# Dressing an Antibody for the Ribosomal Protein uS17

The surface this binder covers on bacterial small ribosomal subunit protein uS17 combines a greasy strand edge, a neighboring loop and several charged side chains. The binder is an antibody Fv, with chains VH and VL. Structures and outcomes alike are computed, not measured: each effect on binding is judged from a modelled complex and how favorable its interface looks.

Target, uS17: MTAEISSKLHHRVIGIVVSHKPQKTAVVKVVNQIVHPKYKKRYTIYSKYSAHDPNNICKEGDKVEIIPSKPFSKTKRFAVVRVIE

Starting design: VH: DVQLQESGPSLVKPSQTLSLTCSVTGDSSALLQWSWIRKFPGNRLEYMGYVNLYGYTEYNPSLKSRISITRDTSKNQYYLDLNSVTTEDTATYYCANLARSYWGQGTLVTVSA VL: DIVLTQSPATLSVTPGNSVSLSCRASQSVQNFLHWYQQKSHESPRLLIKAASTLMSGIPSRFSGSGSGTDFTLSINSVETEDFGMYFCQQPLHSPLTFGGGTKLEIK

This is the structural model for those sequences.
Amino acid sequence: MTAEISSKLHHRVIGIVVSHKPQKTAVVKVVNQIVHPKYKKRYTIYSKYSAHDPNNICKEGDKVEIIPSKPFSKTKRFAVVRVIE
Amino acid sequence: DVQLQESGPSLVKPSQTLSLTCSVTGDSSALLQWSWIRKFPGNRLEYMGYVNLYGYTEYNPSLKSRISITRDTSKNQYYLDLNSVTTEDTATYYCANLARSYWGQGTLVTVSA
Amino acid sequence: DIVLTQSPATLSVTPGNSVSLSCRASQSVQNFLHWYQQKSHESPRLLIKAASTLMSGIPSRFSGSGSGTDFTLSINSVETEDFGMYFCQQPLHSPLTFGGGTKLEIK
């Protein structure tokens, strides 16, 4: 377990748990807004990340902090490091 | 449900290390991280830091090299060590999970010669 | 560090009247703002999370509002059990910080 989490601080991502259907996996939605350079409008981009949650602690609706880690699978490359609220 | 309880000495001499234990009972697998918070005389609260179930820690920079938060998952215990204490470290110390709002009862530690 | 400035430091009120407590953050914390109550010899009790979400078991006379940097805790018709300390807390940016507190006391 401890070997799966980098000891170095990397880019932290904050999002909302939208699914916890797979065991030990929280699906985290991250909302970003960008301004289109040509049209000058705000566009909302949603990204979903599969994050390791080894004790199934996260619940849908939790706001969490995730950090990159070694891959747990092809799509699970993050771990939940803190539940914010 | 989860219960947190602090234990340790109530009196520590200046320059010593303050060492406290947070004992977690109940469904401890429901928690990802454990924090230490202290309340000074005069009702000011200070977040000290946390440790998570991976052993990852973050500390308040105000405590820098003086603080260590560690864990023993086999005992469901989480530890605070604060080195080189002074009378300004006199406070009530809490262990907590802030996200789920679980708090221990608090333990008063007085630093006095 | 994000500084949370609470005002007033002390608020004297007659039971039955309503009050508002202010918390101002030195930079945006979005809606990530918690309100705690702490009575003498007790642990802090979470009243409001996410600026406005009332926690289960907390009387409806408590409400929270605001976003970004300016936040308000309102207590409608203060009861005698409400006297004590109130703290705001931001859980978003490391290190997590608390406000300096507002003491709610009987007038």

Residues are numbered sequentially along each chain. On the target, the strand V80 to E85 forms the core of the site, flanked by the loop D53 to K59, with R12, D62 and K63 nearby. In the starting model, VH L32 lies against I57, V80, V81 and R82, VH Q33 hydrogen-bonds to the backbone of V83, and VH R100 pairs with D62. VL P91 and L92 offer backbone hydrogen bonds to R82. Each step below modifies the parent sequence, meaning the best design so far.

## Step 1: VH L53H, VL N31D

VH L53, in CDR-H2, rests on target P54. VL N31, in CDR-L1, makes slight contact with K63 and E85. How would L53H plus N31D change the interaction with the target?

Result: It is predicted to strengthen it, so this variant becomes the parent. H53 now hydrogen-bonds to N55 and lies against I57, while VH Y54 gains hydrogen bonds to D53 and the backbone of N55. Histidine can hydrogen-bond where leucine cannot, which probably helps. D31 puts a negative charge near E85, an unlikely source of the gain, though the two changes are not separated.

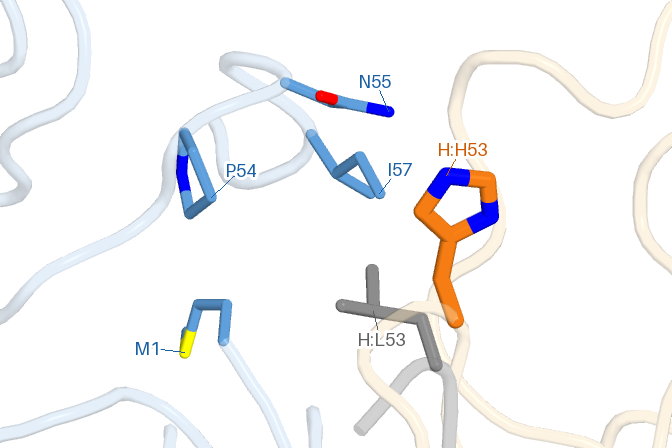
VH L53H near target residues M1, P54, N55 and I57, with the old side chain in gray, the new one in orange and the target's residues in blue. Only one of the repeated predictions is pictured each time, with dashes for its possible hydrogen bonds; a bond that most other predictions lack is treated as absent in the text.

## Step 2: VH T57I, VL D31Y, A50L and P91R

VL P91, in CDR-L3, packs against I84 and gives R82 a backbone hydrogen bond. VL D31 sits near the like-charged E85, VL A50 grazes E85, and VH T57 has no steady contact. True or false: T57I, D31Y, A50L and P91R together would cost the binder some of its binding to the target?

Result: True; a large loss is predicted, and the parent stands. The model gives no reliable placement, so new contacts cannot be read. One plausible problem is P91R, which brings a positive charge toward R82.

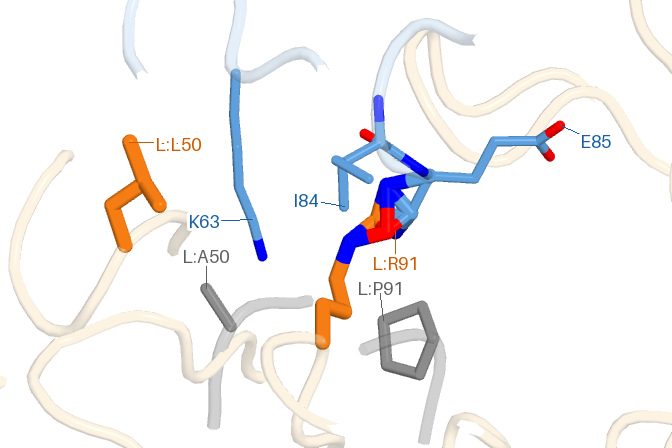
VL P91R and A50L near target residues K63, I84 and E85.

## Step 3: VH Q33N, H53L and Y54N, VL L96S

VH Q33 packs on R82 and its side chain bonds to the backbone of V83. H53 holds N55 and I57, and Y54 covers M1, D53, P54 and N55, with hydrogen bonds to D53 and the backbone of N55. VL L96 only grazes R82. Would you expect Q33N, H53L, Y54N and L96S to loosen this binder's hold on the target?

Result: Yes, it loosens greatly in the prediction, and the parent is unchanged. N33 keeps the V83 bond and adds one to the backbone of V81, but L53 makes only slight contact, N54 reaches P54 alone and S96 touches nothing steadily. The likeliest reason is the loss of tyrosine's broad aromatic surface at 54, along with histidine's contacts at 53.

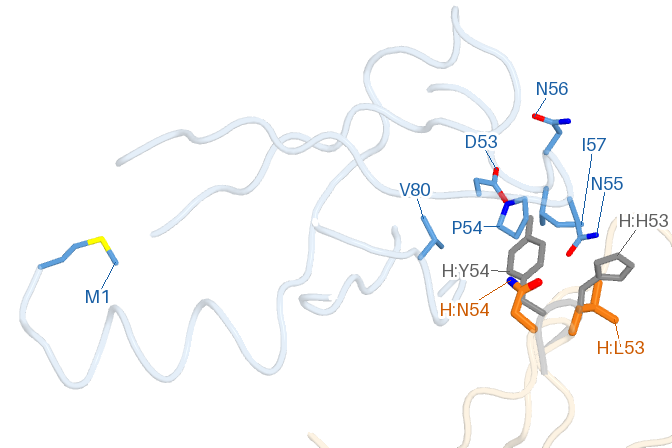
VH Y54N and H53L near target residues M1, D53, P54, N55, N56, I57 and V80.

## Step 4: VH Q33D, VL H93F

VH Q33 still packs on R82 and bonds to the backbone of V83. VL H93 has no steady contact. Does Q33D with H93F make the binder–target association less stable?

Result: Yes, the association is predicted to become less stable, and the parent stays. D33 makes only slight contact with V81, R82 and V83, F93 finds no partner, and H53 and Y54 lose part of their grip on the loop. VL S94 gains a hydrogen bond to R12. The missing bond to V83 may explain the drop.

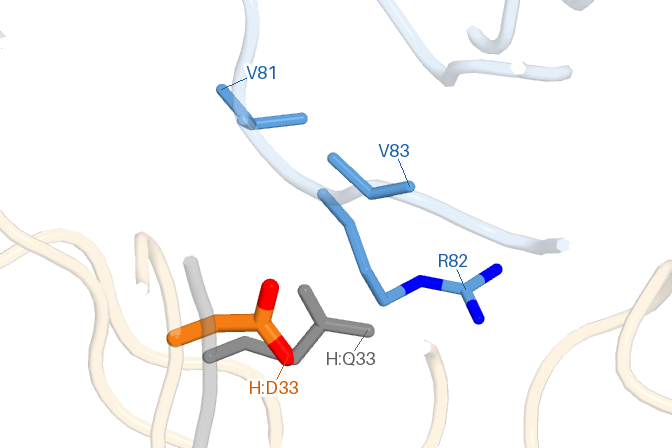
VH Q33D near target residues V81, R82 and V83.

## Step 5: VH A30N, L32F and S35F

All three positions are in or beside CDR-H1. L32 packs on I57, R82 and V83, A30 grazes I57, and S35 has no steady contact. Would you keep the A30N, L32F, S35F variant or drop it?

Result: Keep it; binding is predicted to improve, and this is the new parent. F32 spreads over I57, C58, V80, V81, R82 and V83. N30 touches I57 and K59 slightly, and F35 has no steady contact. Y54 gives up its bonds to D53 and N55 for one to the backbone of V80. The larger aromatic side chain at 32 probably covers the greasy patch better, though it was not tested alone.

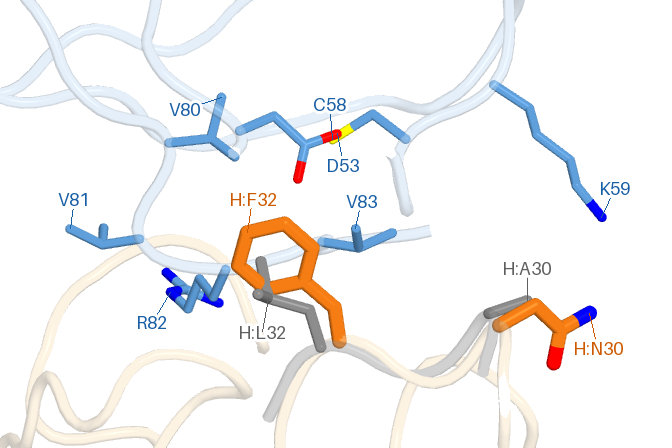
VH L32F and A30N near target residues D53, C58, K59, V80, V81, R82 and V83.

## Step 6: VH S29P, F32S and Y56M, VL L92K

F32 covers the patch just described, and S29 grazes I57. VH Y56 hydrogen-bonds to R12 and packs on I67 and V81. VL L92 packs on I14 and gives R82 a backbone hydrogen bond. Is binding to the target diminished in the S29P, F32S, Y56M, L92K variant?

Result: Yes, greatly diminished by prediction, so the parent stands. There is no dependable pose to inspect. F32S may well contribute, since a small polar side chain replaces a large aromatic one over a greasy patch.

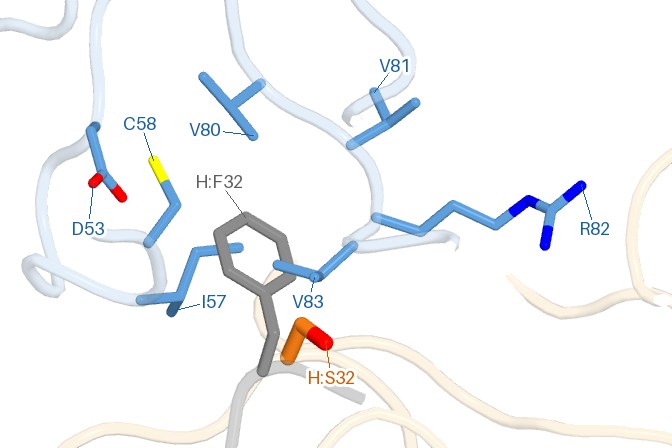
VH F32S near target residues D53, I57, C58, V80, V81, R82 and V83.

## Step 7: VH Q33L and Y50V, VL D31G and P91D

Q33 bonds to the backbone of V83 and packs on R82, where VH Y50 also packs. VL P91 contacts R82 and I84, and D31 lies near E85. How would Q33L, Y50V, D31G and P91D change the interaction with the target?

Result: They are predicted to weaken it severely, and the parent carries on. Again the binder cannot be placed with confidence. Leucine cannot make glutamine's hydrogen bond to V83, one likely cost among four changes.

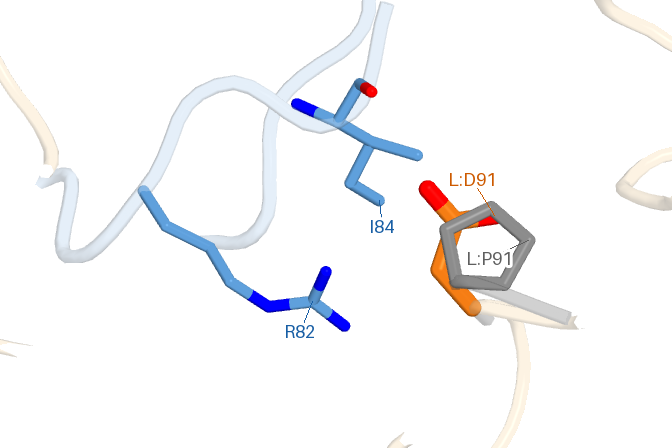
VL P91D near target residues R82 and I84, with the variant laid onto the parent's pose.

## Step 8: VH L31F, Q33M and Y50W, VL D31G

VH L31 grazes I57. Q33, Y50 and VL D31 have the same roles as in the previous step. True or false: L31F, Q33M, Y50W and D31G would cost the binder some of its binding to the target?

Result: True; the predicted loss is large, and the parent is retained. No trustworthy contacts emerge. Q33M, like Q33L, removes the polar amide that reaches V83, but the other changes could matter as much.

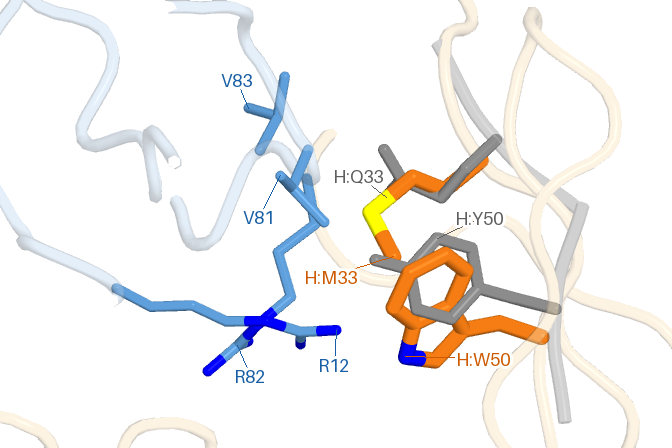
VH Q33M and Y50W near target residues R12, V81, R82 and V83.

## Step 9: VH Y50R, G55L and Y56S, VL L92A

Y50 packs on R82, and Y56 bonds to R12 while packing on I67 and V81. VL L92 touches I14 and R82, and VH G55 has no steady contact. Would you expect Y50R, G55L, Y56S and L92A to loosen this binder's hold on the target?

Result: Yes, it loosens greatly in the prediction; the parent remains. The pose is too uncertain to read. Y50R would set one positive charge beside another at R82, a probable source of repulsion.

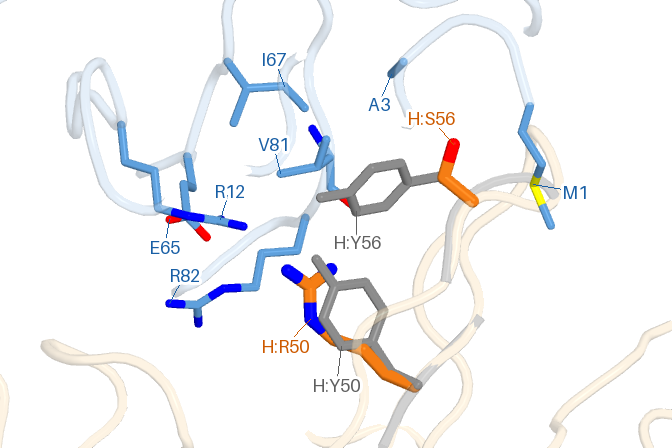
VH Y56S and Y50R near target residues M1, A3, R12, E65, I67, V81 and R82, with the variant laid onto the parent's pose.

## Step 10: VH L31F and Y56M, VL D31N and P91D

L31 grazes I57, Y56 holds R12, I67 and V81, VL D31 sits near E85, and P91 contacts R82 and I84. Does the set L31F, Y56M, D31N and P91D make the binder–target association less stable?

Result: Yes, much less stable by prediction, and the parent stands. M56 packs on M1, I5 and V81 but loses the bond to R12. D91 gains a salt bridge with R82, yet its negative charge also lies near E85. F31 and N31 make slight contacts. These mixed changes do not fully explain so large a drop.

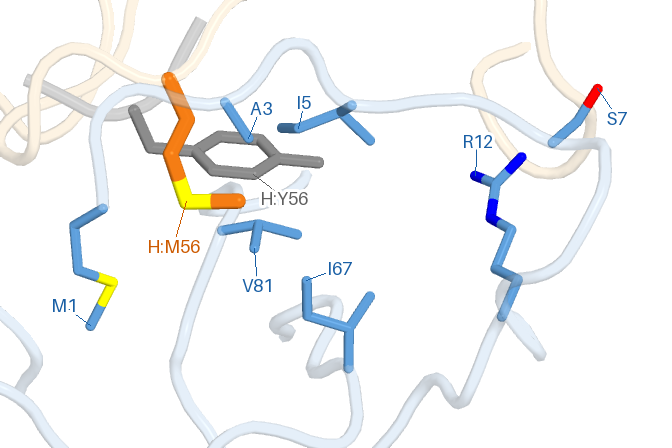
VH Y56M near target residues M1, A3, I5, S7, R12, I67 and V81.

## Step 11: VH S29G, F32Y and Y54H

S29 grazes I57 and F32 covers the greasy patch. Y54 packs on P54 and V80 and bonds to the backbone of V80. Would you keep the S29G, F32Y, Y54H variant or drop it?

Result: Drop it; binding is predicted to suffer badly, so the parent is kept. With no confident placement, the contacts cannot assign blame. Histidine's smaller ring may fill tyrosine's place at 54 poorly.

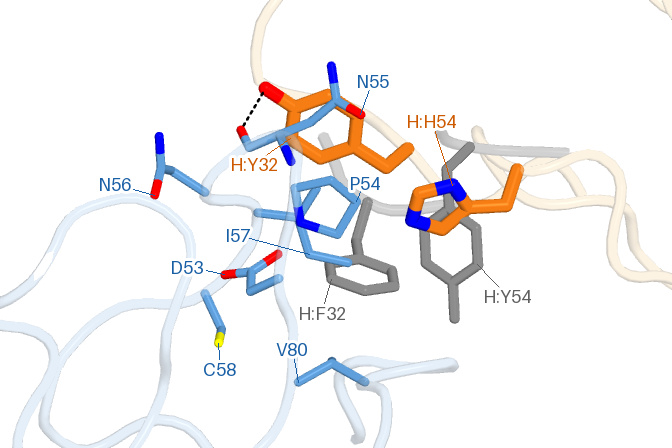
VH F32Y and Y54H near target residues D53, P54, N55, N56, I57, C58 and V80.

## Step 12: VH L31V, N52V and A99K, VL A50V

VH N52 bonds to the backbone of V81, and A99, in CDR-H3, packs on V83. L31 and VL A50 only graze I57 and E85. Is binding to the target diminished in the L31V, N52V, A99K, A50V variant?

Result: No, it is predicted to be about undiminished, but with no gain the parent stays. V52 swaps its hydrogen bond for packing on V81. K99 pairs with D62, but R100 loses its own salt bridge there. V50 packs on E85, and V31 still grazes I57. Gains and losses seem to cancel.

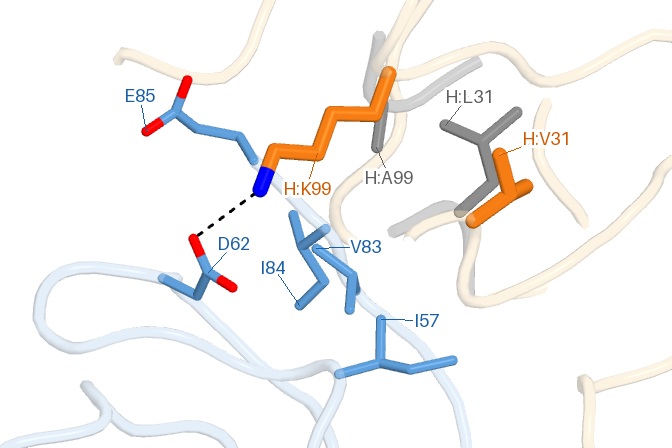
VH A99K and L31V near target residues I57, D62, V83, I84 and E85.

## Step 13: VH Y50H, Y54E and Y56P, VL L96F

Three CDR-H2 tyrosines change at once: Y50 on R82, Y54 on P54 and V80, and Y56 on R12, I67 and V81. VL L96 grazes R82. How would Y50H, Y54E, Y56P and L96F change the interaction with the target?

Result: They are predicted to weaken it greatly, and the parent holds. The binder settles in a different pose. E54 forms salt bridges with R12 and R82 and F96 packs on E85, but H50 and P56 have no steady contact. The new charge pairs probably do not repay the lost aromatic packing.

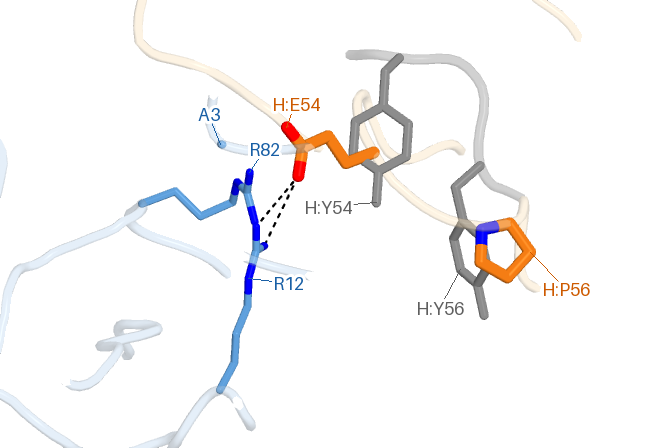
VH Y54E and Y56P near target residues A3, R12 and R82, with the old binder laid onto the new pose.

## Step 14: VH S28P and Q33D, VL H93F and L96D

Q33 packs on R82 and bonds to the backbone of V83. VL L96 grazes R82, while VH S28 and VL H93 have no steady contact. True or false: S28P, Q33D, H93F and L96D would cost the binder some of its binding to the target?

Result: False; it is predicted to gain binding and becomes the parent. D96 forms salt bridges with R12 and R82, F93 packs on L9 and H11, and D33 keeps both of Q33's contacts. P28 touches nothing steadily, and Y56 loses its bond to R12. Opposite charges at 96 are a likely help. Q33D and H93F fared worse together in step 4, so their value appears to depend on context.

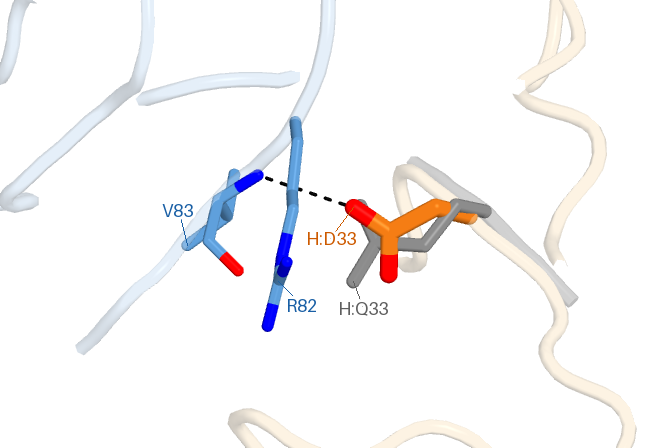
VH Q33D near target residues R82 and V83.

## Step 15: VH F32Y and E58S

F32 covers I57, C58 and V80 through V83. VH E58 forms a salt bridge with R12 but also lies near the like-charged E65. Would you expect F32Y and E58S to loosen this binder's hold on the target?

Result: No, the hold is predicted to be about the same, and the parent is not replaced. Y32 keeps the packing and adds hydrogen bonds to D53 and the backbone of V80. S58 loses the salt bridge, and H53 loses contact with D53 and P54. These effects plausibly offset one another.

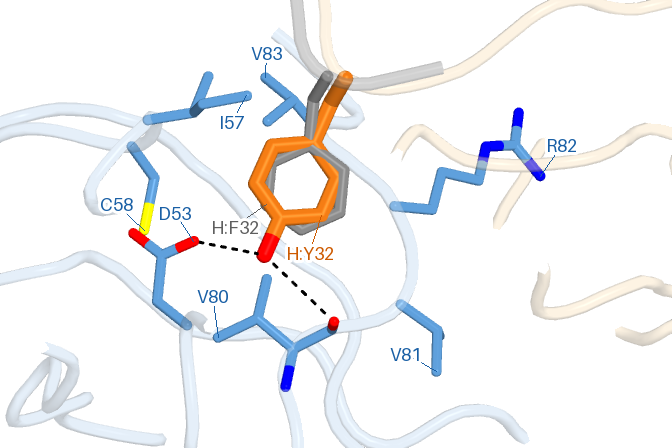
VH F32Y near target residues D53, I57, C58, V80, V81, R82 and V83.

## The best design

The best design overall is the step 14 variant, predicted to bind far better than the starting design.

Final design: VH: DVQLQESGPSLVKPSQTLSLTCSVTGDPSNLFDWFWIRKFPGNRLEYMGYVNHYGYTEYNPSLKSRISITRDTSKNQYYLDLNSVTTEDTATYYCANLARSYWGQGTLVTVSA VL: DIVLTQSPATLSVTPGNSVSLSCRASQSVQDFLHWYQQKSHESPRLLIKAASTLMSGIPSRFSGSGSGTDFTLSINSVETEDFGMYFCQQPLFSPDTFGGGTKLEIK

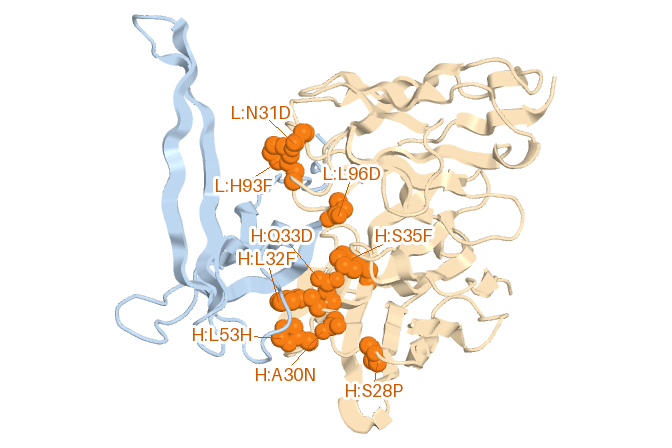
The whole final complex, with the target in pale blue, the binder in pale orange and the side chains that differ from the start as orange spheres.

## What this target wants from a binder

The predictions favor a large aromatic side chain at VH 32, over I57, C58 and the strand V80 to V83. Phenylalanine and tyrosine both serve, while serine appears only in a failing set. VH 33 favors a polar side chain that reaches the backbone of V83: glutamine or, in the right context, aspartate. Leucine and methionine there came with large losses.

In CDR-H2, the predictions favor keeping tyrosine at 50, 54 and 56, since every set that replaced one lost heavily, though never through a single change. Histidine at 53 suits the polar loop around N55. VH 52 and 58 look more forgiving.

On VL, the arginines R12 and R82 make a negative charge at 96 attractive, and an aromatic at 93 can reach L9 and H11. P91 is best left alone: arginine and aspartate there both appeared only in sets with large losses. Above all, avoid adding positive charge beside R82 or trading aromatic packing for new salt bridges.